# Mutations in a minibinder against an Actinomycetes F420-dependent oxidoreductase family protein

Target sequence: MLLPEQTVILTNSADEARAIGTDWLRAYLALPNYAKNLLRTGFSSDDLAQVSDRLFDAIIAWGDEEAVMRRVAEHQAAGADHVCVQVLLADQTAFPREQWRRLAAACNA

Starting binder sequence: MTERERLLAYFHTFVMLIIGADSESVIRKAVSLARKAAKKAGLSKEEARQFLLEKNRNGLDDEVLKDIEDALKKVYDN

Folding the sequences together gives this model.
């Protein structure tokens, strides 16, 4: 059973997406099993060290809810039964209520 | 990540969908999936509450707490 995890940032601004997601991605890469797996699948050590655009876009789904649901559909086409979603916000003290409302509405469409 | 950790991650996603959805069909599907994940993980209601509180600790207010409790009622109480 394929059960991928997908981190999501709901914004159409690439600069905002990078501002929100880069620190999260660096913490993700500090976990040795995740870093080793990325190297195994074809990312270079430079990709990981620089948090290259290629690595960022491969790991984080960002855009509007349509862009996010396209990434979810890609996981499903690759054999995923379900996709675990984590929503990131610029304000780490906030609950992503509006973001989950938008994502839930997109699931119904 | 362990199988239990994966099941907890899915449980969290399904609960967030319960909280976010306006559609009864989305809510019903999310509740069904949350029940399955909880059963497979052996996750009691109290364990689920503690997990959700910790997972969302940075955004907890009275509205979020109510939404979590309402979602747990849907998943566990029937």
């Amino acid at each position: 059973m394929l059960l991928p995890e997908q981190t999501v940032i709901l914004t159409n601004s690439a600069d905002e997406a990078r501002a929100i997601g880069t620190d999260w991605l660096r913490a993700y890469l500090a976990l040795p099993n995740y870093a080793k797996n990325l190297l195994r699948t074809g990312f270079s050590s430079d990709d990981l060290a620089q948090v290259s655009d290629r690595l960022f876009d491969a790991i984080i789904a960002w855009g509007d809810e349509e862009a996010v649901m396209r990434r979810v559909a890609e996981h499903q086409a690759a054999g995923a039964d379900h996709v675990c979603v984590q929503v990131l916000l610029a304000d780490q003290t906030a609950f992503p209520r509006e973001q989950w409302r938008r994502l839930a509405a997109a699931c119904n469409a | 990540m362990t199988e239990r950790e994966r099941l907890l991650a899915y449980f969290h996603t399904f609960v967030m969908l319960i909280i976010g959805a306006d559609s009864e069909s989305v809510i019903r599907k999310a509740v069904s999936l949350a029940r399955k994940a909880a059963k497979k993980a052996g996750l009691s209601k109290e364990e689920a509450r503690q997990f959700l509180l910790e997972k969302n600790r940075n955004g907890l207010d009275d509205e979020v707490l109510k939404d979590i409790e309402d979602a747990l009622k849907k998943v566990y109480d029937n």

All structures and effects on binding described here are a model's predictions, and none has been measured.

## Round 1: Y10S

Y10S, in the binder's first helix, is predicted to improve binding greatly over the starting design. The tyrosine lies against target L3, H82, V83 and C84 and hydrogen-bonds to the backbone of L3, P4 and H82. Serine only grazes L3 and C84, while a backbone hydrogen bond appears elsewhere, between binder G59 and target T93.

Giving up so much contact would normally be costly. One possible reading is that the bulky ring keeps the rest of the binder from settling onto the target. Y10S is carried forward as the reference.

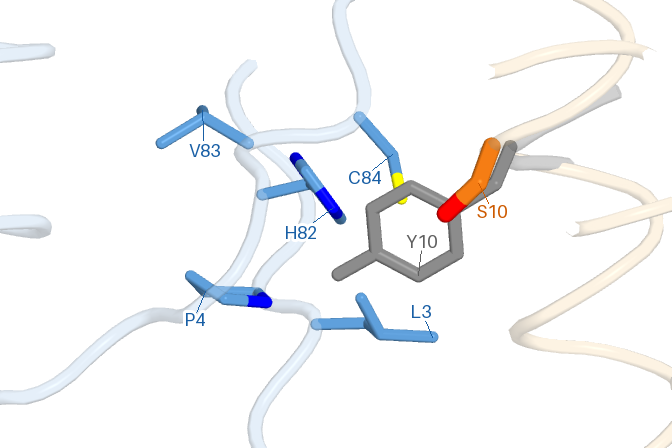
Y10S beside target L3, P4, H82, V83 and C84, with the old side chain in gray, the new one in orange and target residues in blue. Here and below, any dashes link polar atoms that lie close in one sampled model; the discussion ignores those that don't recur across predictions.

## Round 2: G20A

With G20A, the modelled interaction gets much weaker. G20, in the first helix, sits just within reach of target W100, R101 and A104. Alanine presses against W100 and R101, and the backbone bond from binder G59 to target T93 disappears. Glycine probably permits a close approach to the target helix that even a methyl group disturbs. The reference keeps G20.

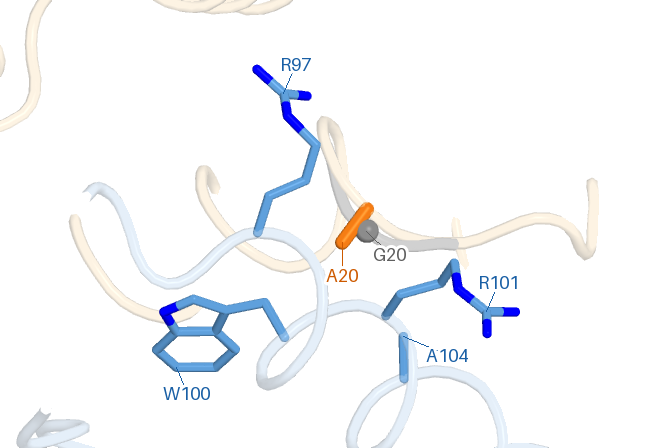
G20A with target R97, W100, R101 and A104.

## Round 3: H12K

H12K makes the binder far less likely to bind, by the model. The histidine, also in the first helix, only brushes V85 on a target strand, yet with lysine the model finds no reliable placement for the binder. A long, charged side chain may be unwelcome here, but that faint contact does not explain so large an effect. H12 stays.

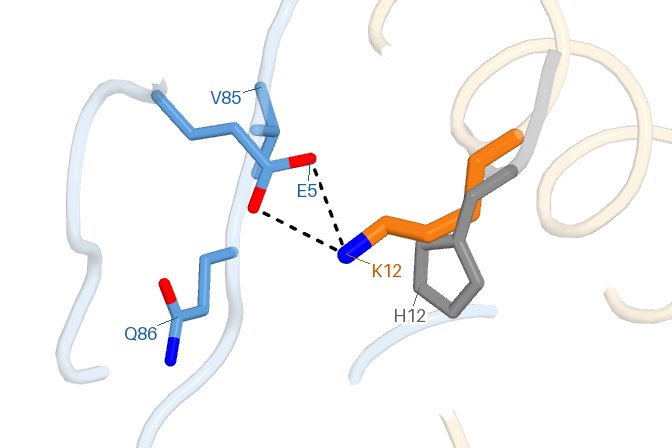
H12K with target E5, V85 and Q86.

## Round 4: V64F

Predicted affinity is far lower with V64F. V64, in the binder's fourth helix, rests against the target loop residue F95, and the variant has no dependable bound arrangement. Although two aromatic rings can pair well, a site that suits compact valine may have no room for phenylalanine. The mutation is dropped.

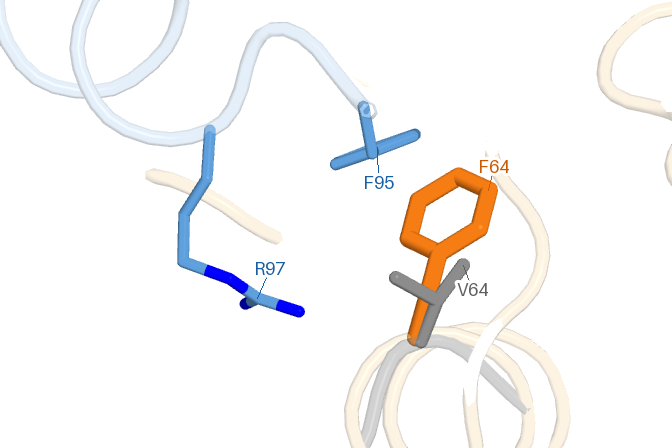
V64F, laid onto the earlier design's pose, with target F95 and R97.

## Round 5: L7M

L7M leaves predicted binding essentially unchanged. In the first helix, leucine makes glancing contact with M1 and L3 at the target's N-terminus, whereas methionine settles against L3. Both side chains are hydrophobic and similar in size, and the closer fit to L3 brings no evident benefit. The reference retains L7.

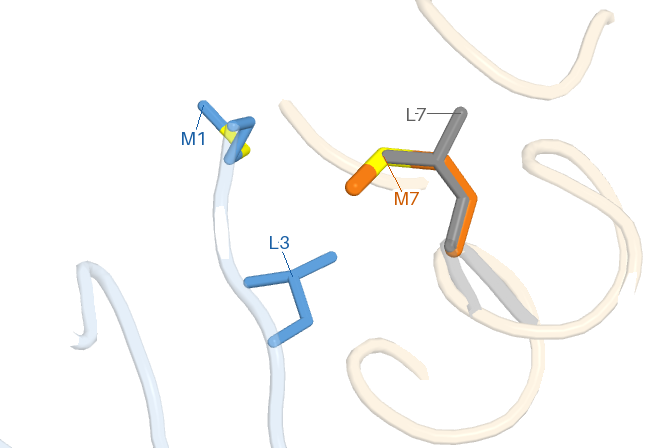
L7M with target M1 and L3.

## Round 6: L33I

L33I is predicted to boost binding. This position in the second helix leans on target H82 with either side chain, but with isoleucine, binder L17 also reaches target C107. Isoleucine branches closer to the backbone than leucine does, and may shift the binder's helices enough to seat L17 better. The reference becomes Y10S/L33I.

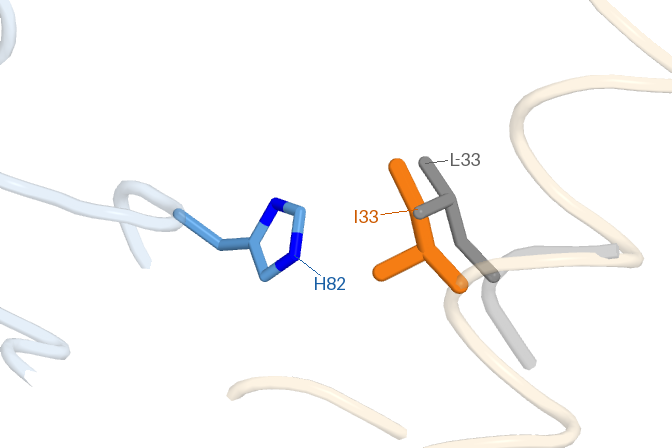
L33I with target H82.

## Round 7: R6K

The modelled interaction is about as strong with R6K as without it. Arginine and lysine both lie against target L3 from the start of the first helix. Each offers a hydrocarbon stretch beneath a positive tip, and that stretch is presumably what the leucine touches. R6 is kept.

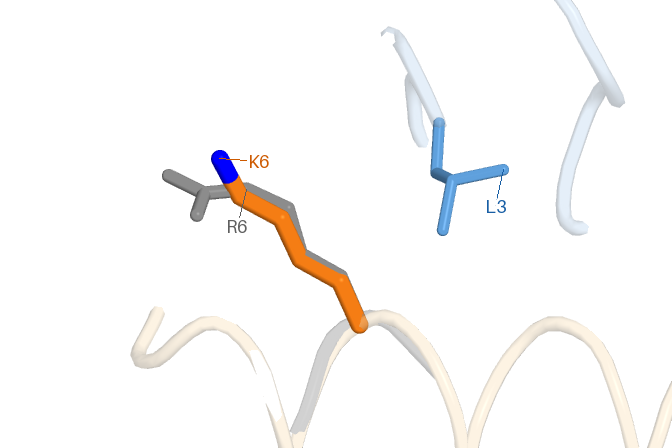
R6K with target L3.

## Round 8: V26Q

V26Q is predicted to impair binding. From the second helix, valine nestles against C107 and N108 at the end of the target's C-terminal helix. Glutamine merely skims A104 and A105, and the hydrogen bond between binder S23 and target N108 is lost. The longer, more flexible side chain seems to fit this corner poorly and unsettle its neighbour. V26 remains.

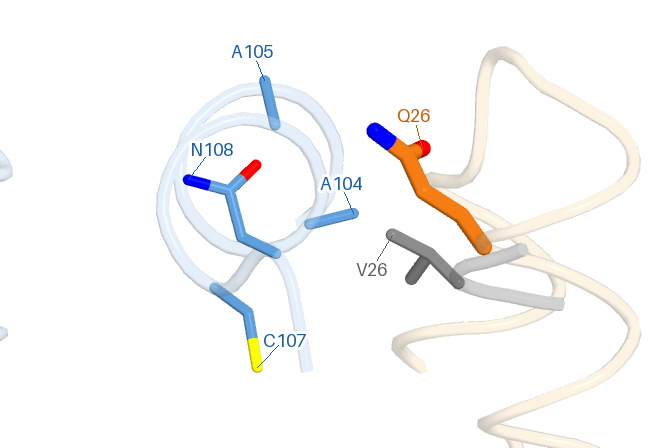
V26Q with target A104, A105, C107 and N108.

## Round 9: I19A

I19A is predicted to diminish binding sharply. The isoleucine, in the first helix, has only marginal contact with target R97, but with alanine the model cannot place the binder with any certainty. The interface contact is too slight to account for this. I19 may instead support the binder's own hydrophobic packing, which alanine would leave underfilled. The reference is unchanged.

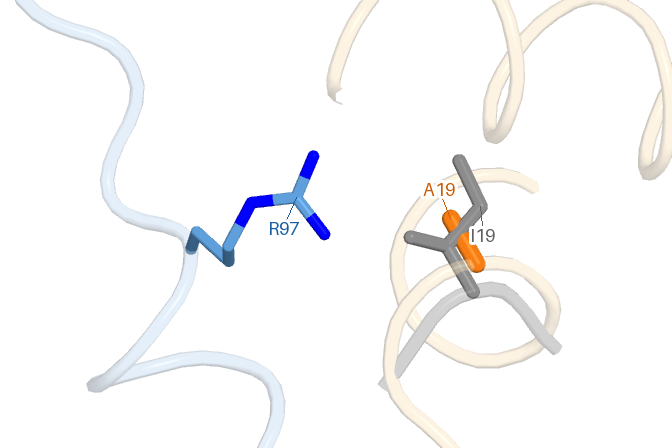
I19A with target R97.

## Round 10: I19V

With I19V, predicted affinity stays about level. Valine gives up the faint touch on target R97 and has no consistent partner on the target, while binder T13 gains side-chain contact with target V85. Taken with I19A, this suggests that position 19 needs branched hydrophobic bulk more than it needs to reach R97. The reference keeps isoleucine.

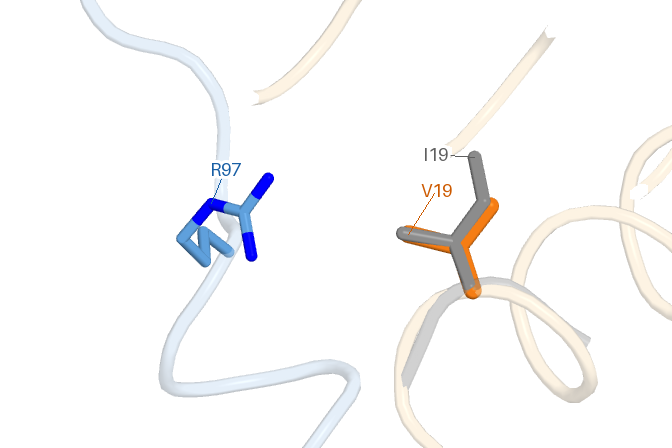
I19V with target R97.

## Round 11: M16F

The binder is much less likely to bind with M16F, according to the model. M16 extends from the first helix to target F95 and W100, and phenylalanine leaves the complex without a well-defined arrangement. Methionine's slender, flexible chain can mould itself to these aromatic residues in a way that a rigid ring probably cannot. M16 is retained.

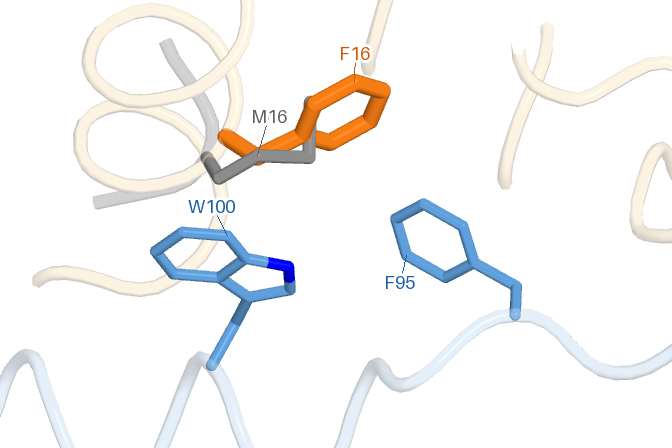
M16F with target F95 and W100.

## Round 12: A9V

A9V makes the modelled interaction far weaker. Both alanine and valine sit against C84 on a target strand, so the contacts alone do not explain the drop. Valine's extra methyl groups may crowd the first helix where it meets the strand, and valine also favors helices less than alanine does. The mutation is not kept.

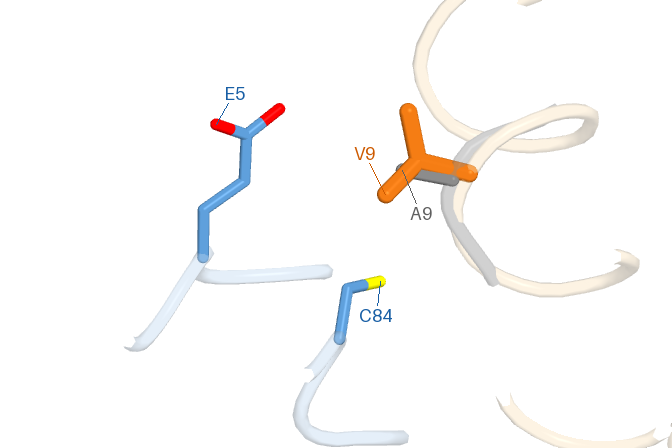
A9V with target E5 and C84.

## Round 13: F14A

F14A has little net effect on predicted binding. The ring on the first helix lies against target H82, which alanine scarcely reaches, and binder L17 loses its contact with target C107. In exchange, binder S10 meets target L3 and hydrogen-bonds to H82, and binder T13 moves against H82 too. These neighbours appear to make up for the missing ring. The reference still carries F14.

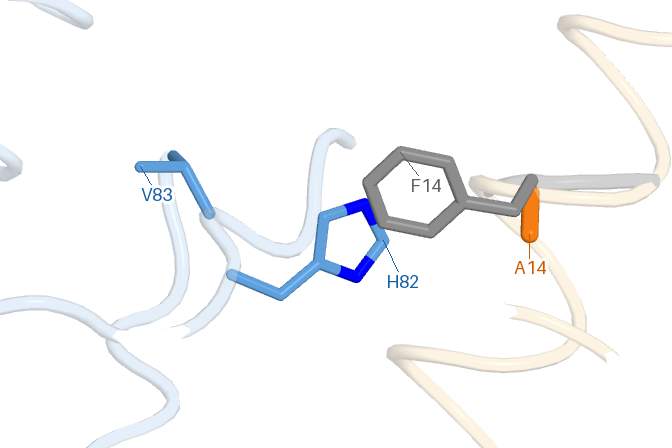
F14A with target H82 and V83.

## Round 14: V26T

Predicted affinity holds roughly steady with V26T. Valine contacts target C107 and N108, while threonine loses C107 but stays against N108 and hydrogen-bonds to it. Threonine has nearly the shape of valine, so the comparison with V26Q suggests that a compact, branched side chain matters more here than a purely nonpolar one. Valine stays in the reference.

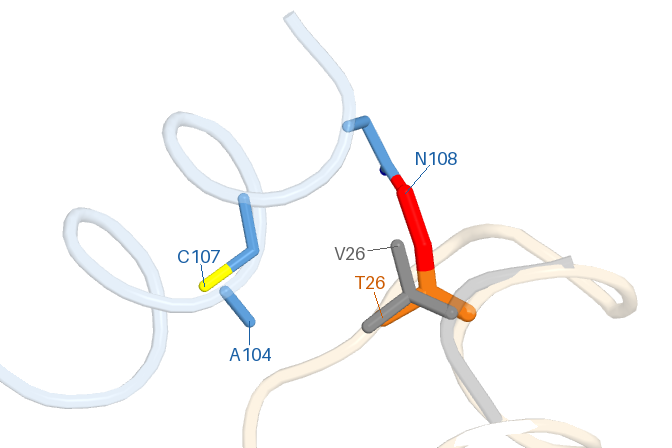
V26T with target A104, C107 and N108.

## Round 15: N56W

N56W is predicted to neither improve nor impair binding appreciably. The asparagine, in the third helix, touches target F95, and tryptophan covers both F95 and P96. Binder M16 also gains contact with P96, and binder I19 with F95. There is evidently room in the model for a large ring on this side of the target loop, but the wider contact brings no advantage. N56 is kept.

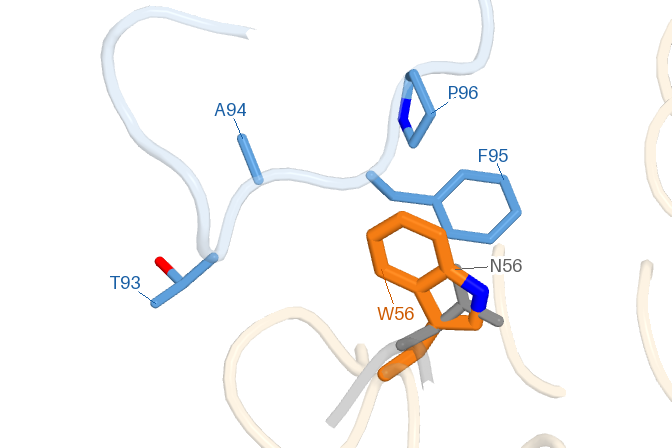
N56W with target T93, A94, F95 and P96.

## Round 16: V64F

V64F, now tried on the Y10S/L33I reference, again gives a far lower predicted affinity. Valine's contact with target F95 gives way to a complex the model cannot settle on. The same result with either residue at position 33 supports the idea that this site is too tight for a ring. V64 remains.

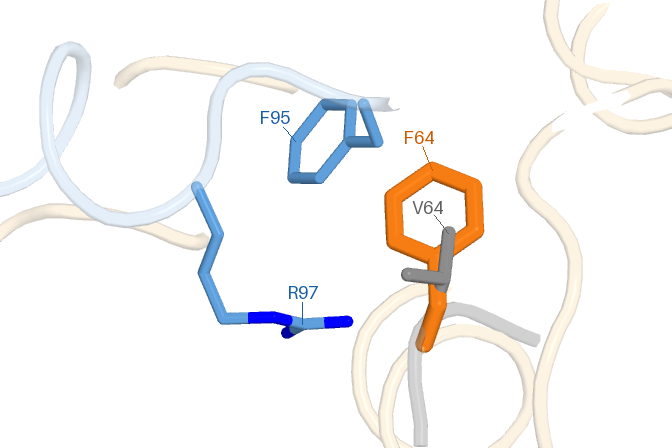
V64F with target F95 and R97.

## Round 17: N58L

The modelled interaction gets weaker with N58L. From a binder loop, asparagine rests against target T93, whereas leucine makes no lasting contact with the target. A small polar amide plausibly suits the threonine better, and asparagine also adopts loop conformations that are awkward for leucine. The reference holds on to N58.

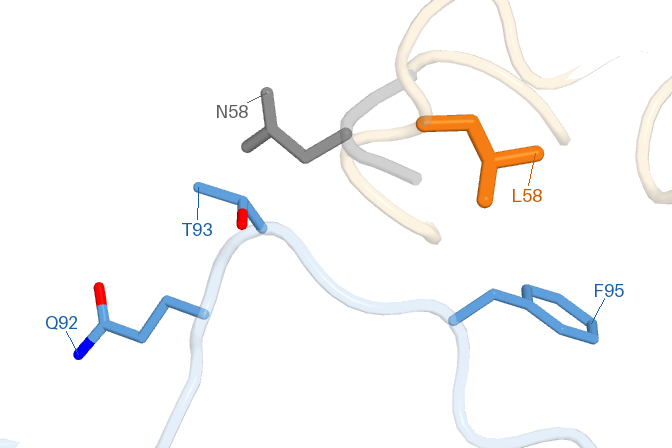
N58L with target Q92, T93 and F95.

## Round 18: F14I

F14I is predicted to impair binding severely. Phenylalanine's contact with target H82 is lost and isoleucine finds no stable replacement, although binder T13 gains contact with target V85. Losing the ring cannot be the whole cause, because F14A is tolerated. Isoleucine's branching near the backbone may obstruct the helix's fit, and the compensating contacts with H82 seen with alanine do not appear. F14 stays.

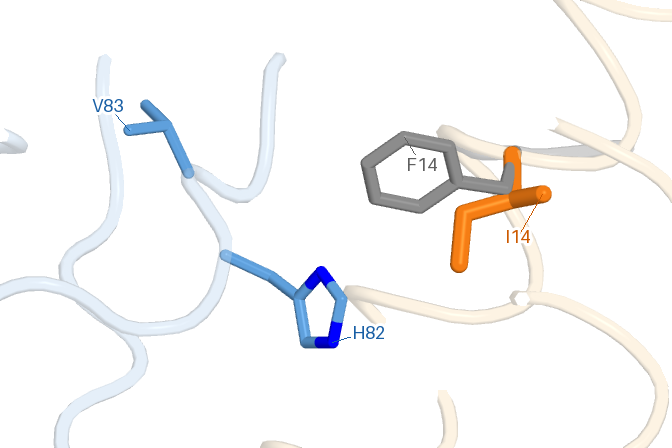
F14I with target H82 and V83.

## Round 19: G59F

By the model, the binder is about as likely to bind with G59F as before. The loop glycine lightly touches target T93, A94 and F95. Phenylalanine spreads across all of these and Q92, but binder N56 loses its contact with F95. The gain and the loss may offset each other, and the mutation is not carried forward.

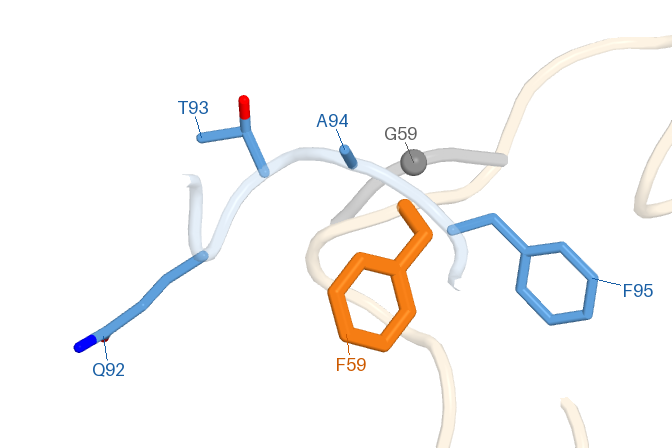
G59F with target Q92, T93, A94 and F95.

## The resulting design: Y10S/L33I

The best design overall is Y10S/L33I. Its predicted binding is far stronger than that of the starting binder, with Y10S giving the larger step, and the model is confident about its interface.

Final binder sequence: MTERERLLASFHTFVMLIIGADSESVIRKAVSIARKAAKKAGLSKEEARQFLLEKNRNGLDDEVLKDIEDALKKVYDN

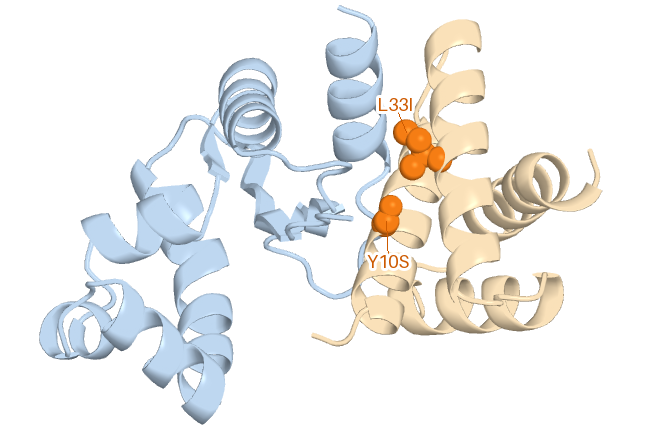
The whole final complex, with the target in pale blue, the binder in pale orange and the side chains changed by Y10S/L33I as orange spheres.

## What the predictions favor against this target

The binder's first helix carries the centre of the modelled interface. A9 meets target C84, T13 contacts C84 and W100 and hydrogen-bonds to the V85 backbone, M16 lies against F95 and W100, and L17 covers W100, A104 and C107. Along this helix the predictions favor small residues, with alanine at 9, serine at 10 and glycine at 20, along with flexible methionine at 16. They also favor keeping histidine at 12 and isoleucine or valine at 19, although these positions make little direct contact.

Target H82 is best served by isoleucine at binder position 33, with phenylalanine or alanine at 14. At target N108, the model prefers a short, branched valine or threonine at 26, beside the hydrogen bond from binder S23. Around target T93 and F95, it favors asparagine at 58 and compact valine at 64. Binder E63 and D67 form salt bridges with target R97, though neither was varied, and the same is true of T13, L17 and S23, so their contributions remain untested.

The predictions argue against added bulk at binder positions 9, 10, 16, 20 and 64, and against lysine at 12, isoleucine at 14, alanine at 19, glutamine at 26 and leucine at 58. Conservative changes at 6 and 7 and large rings at 56 and 59 are tolerated without a predicted gain. This target appears to reward side chains that let the binder's helices sit close, more than side chains that simply touch more of its surface.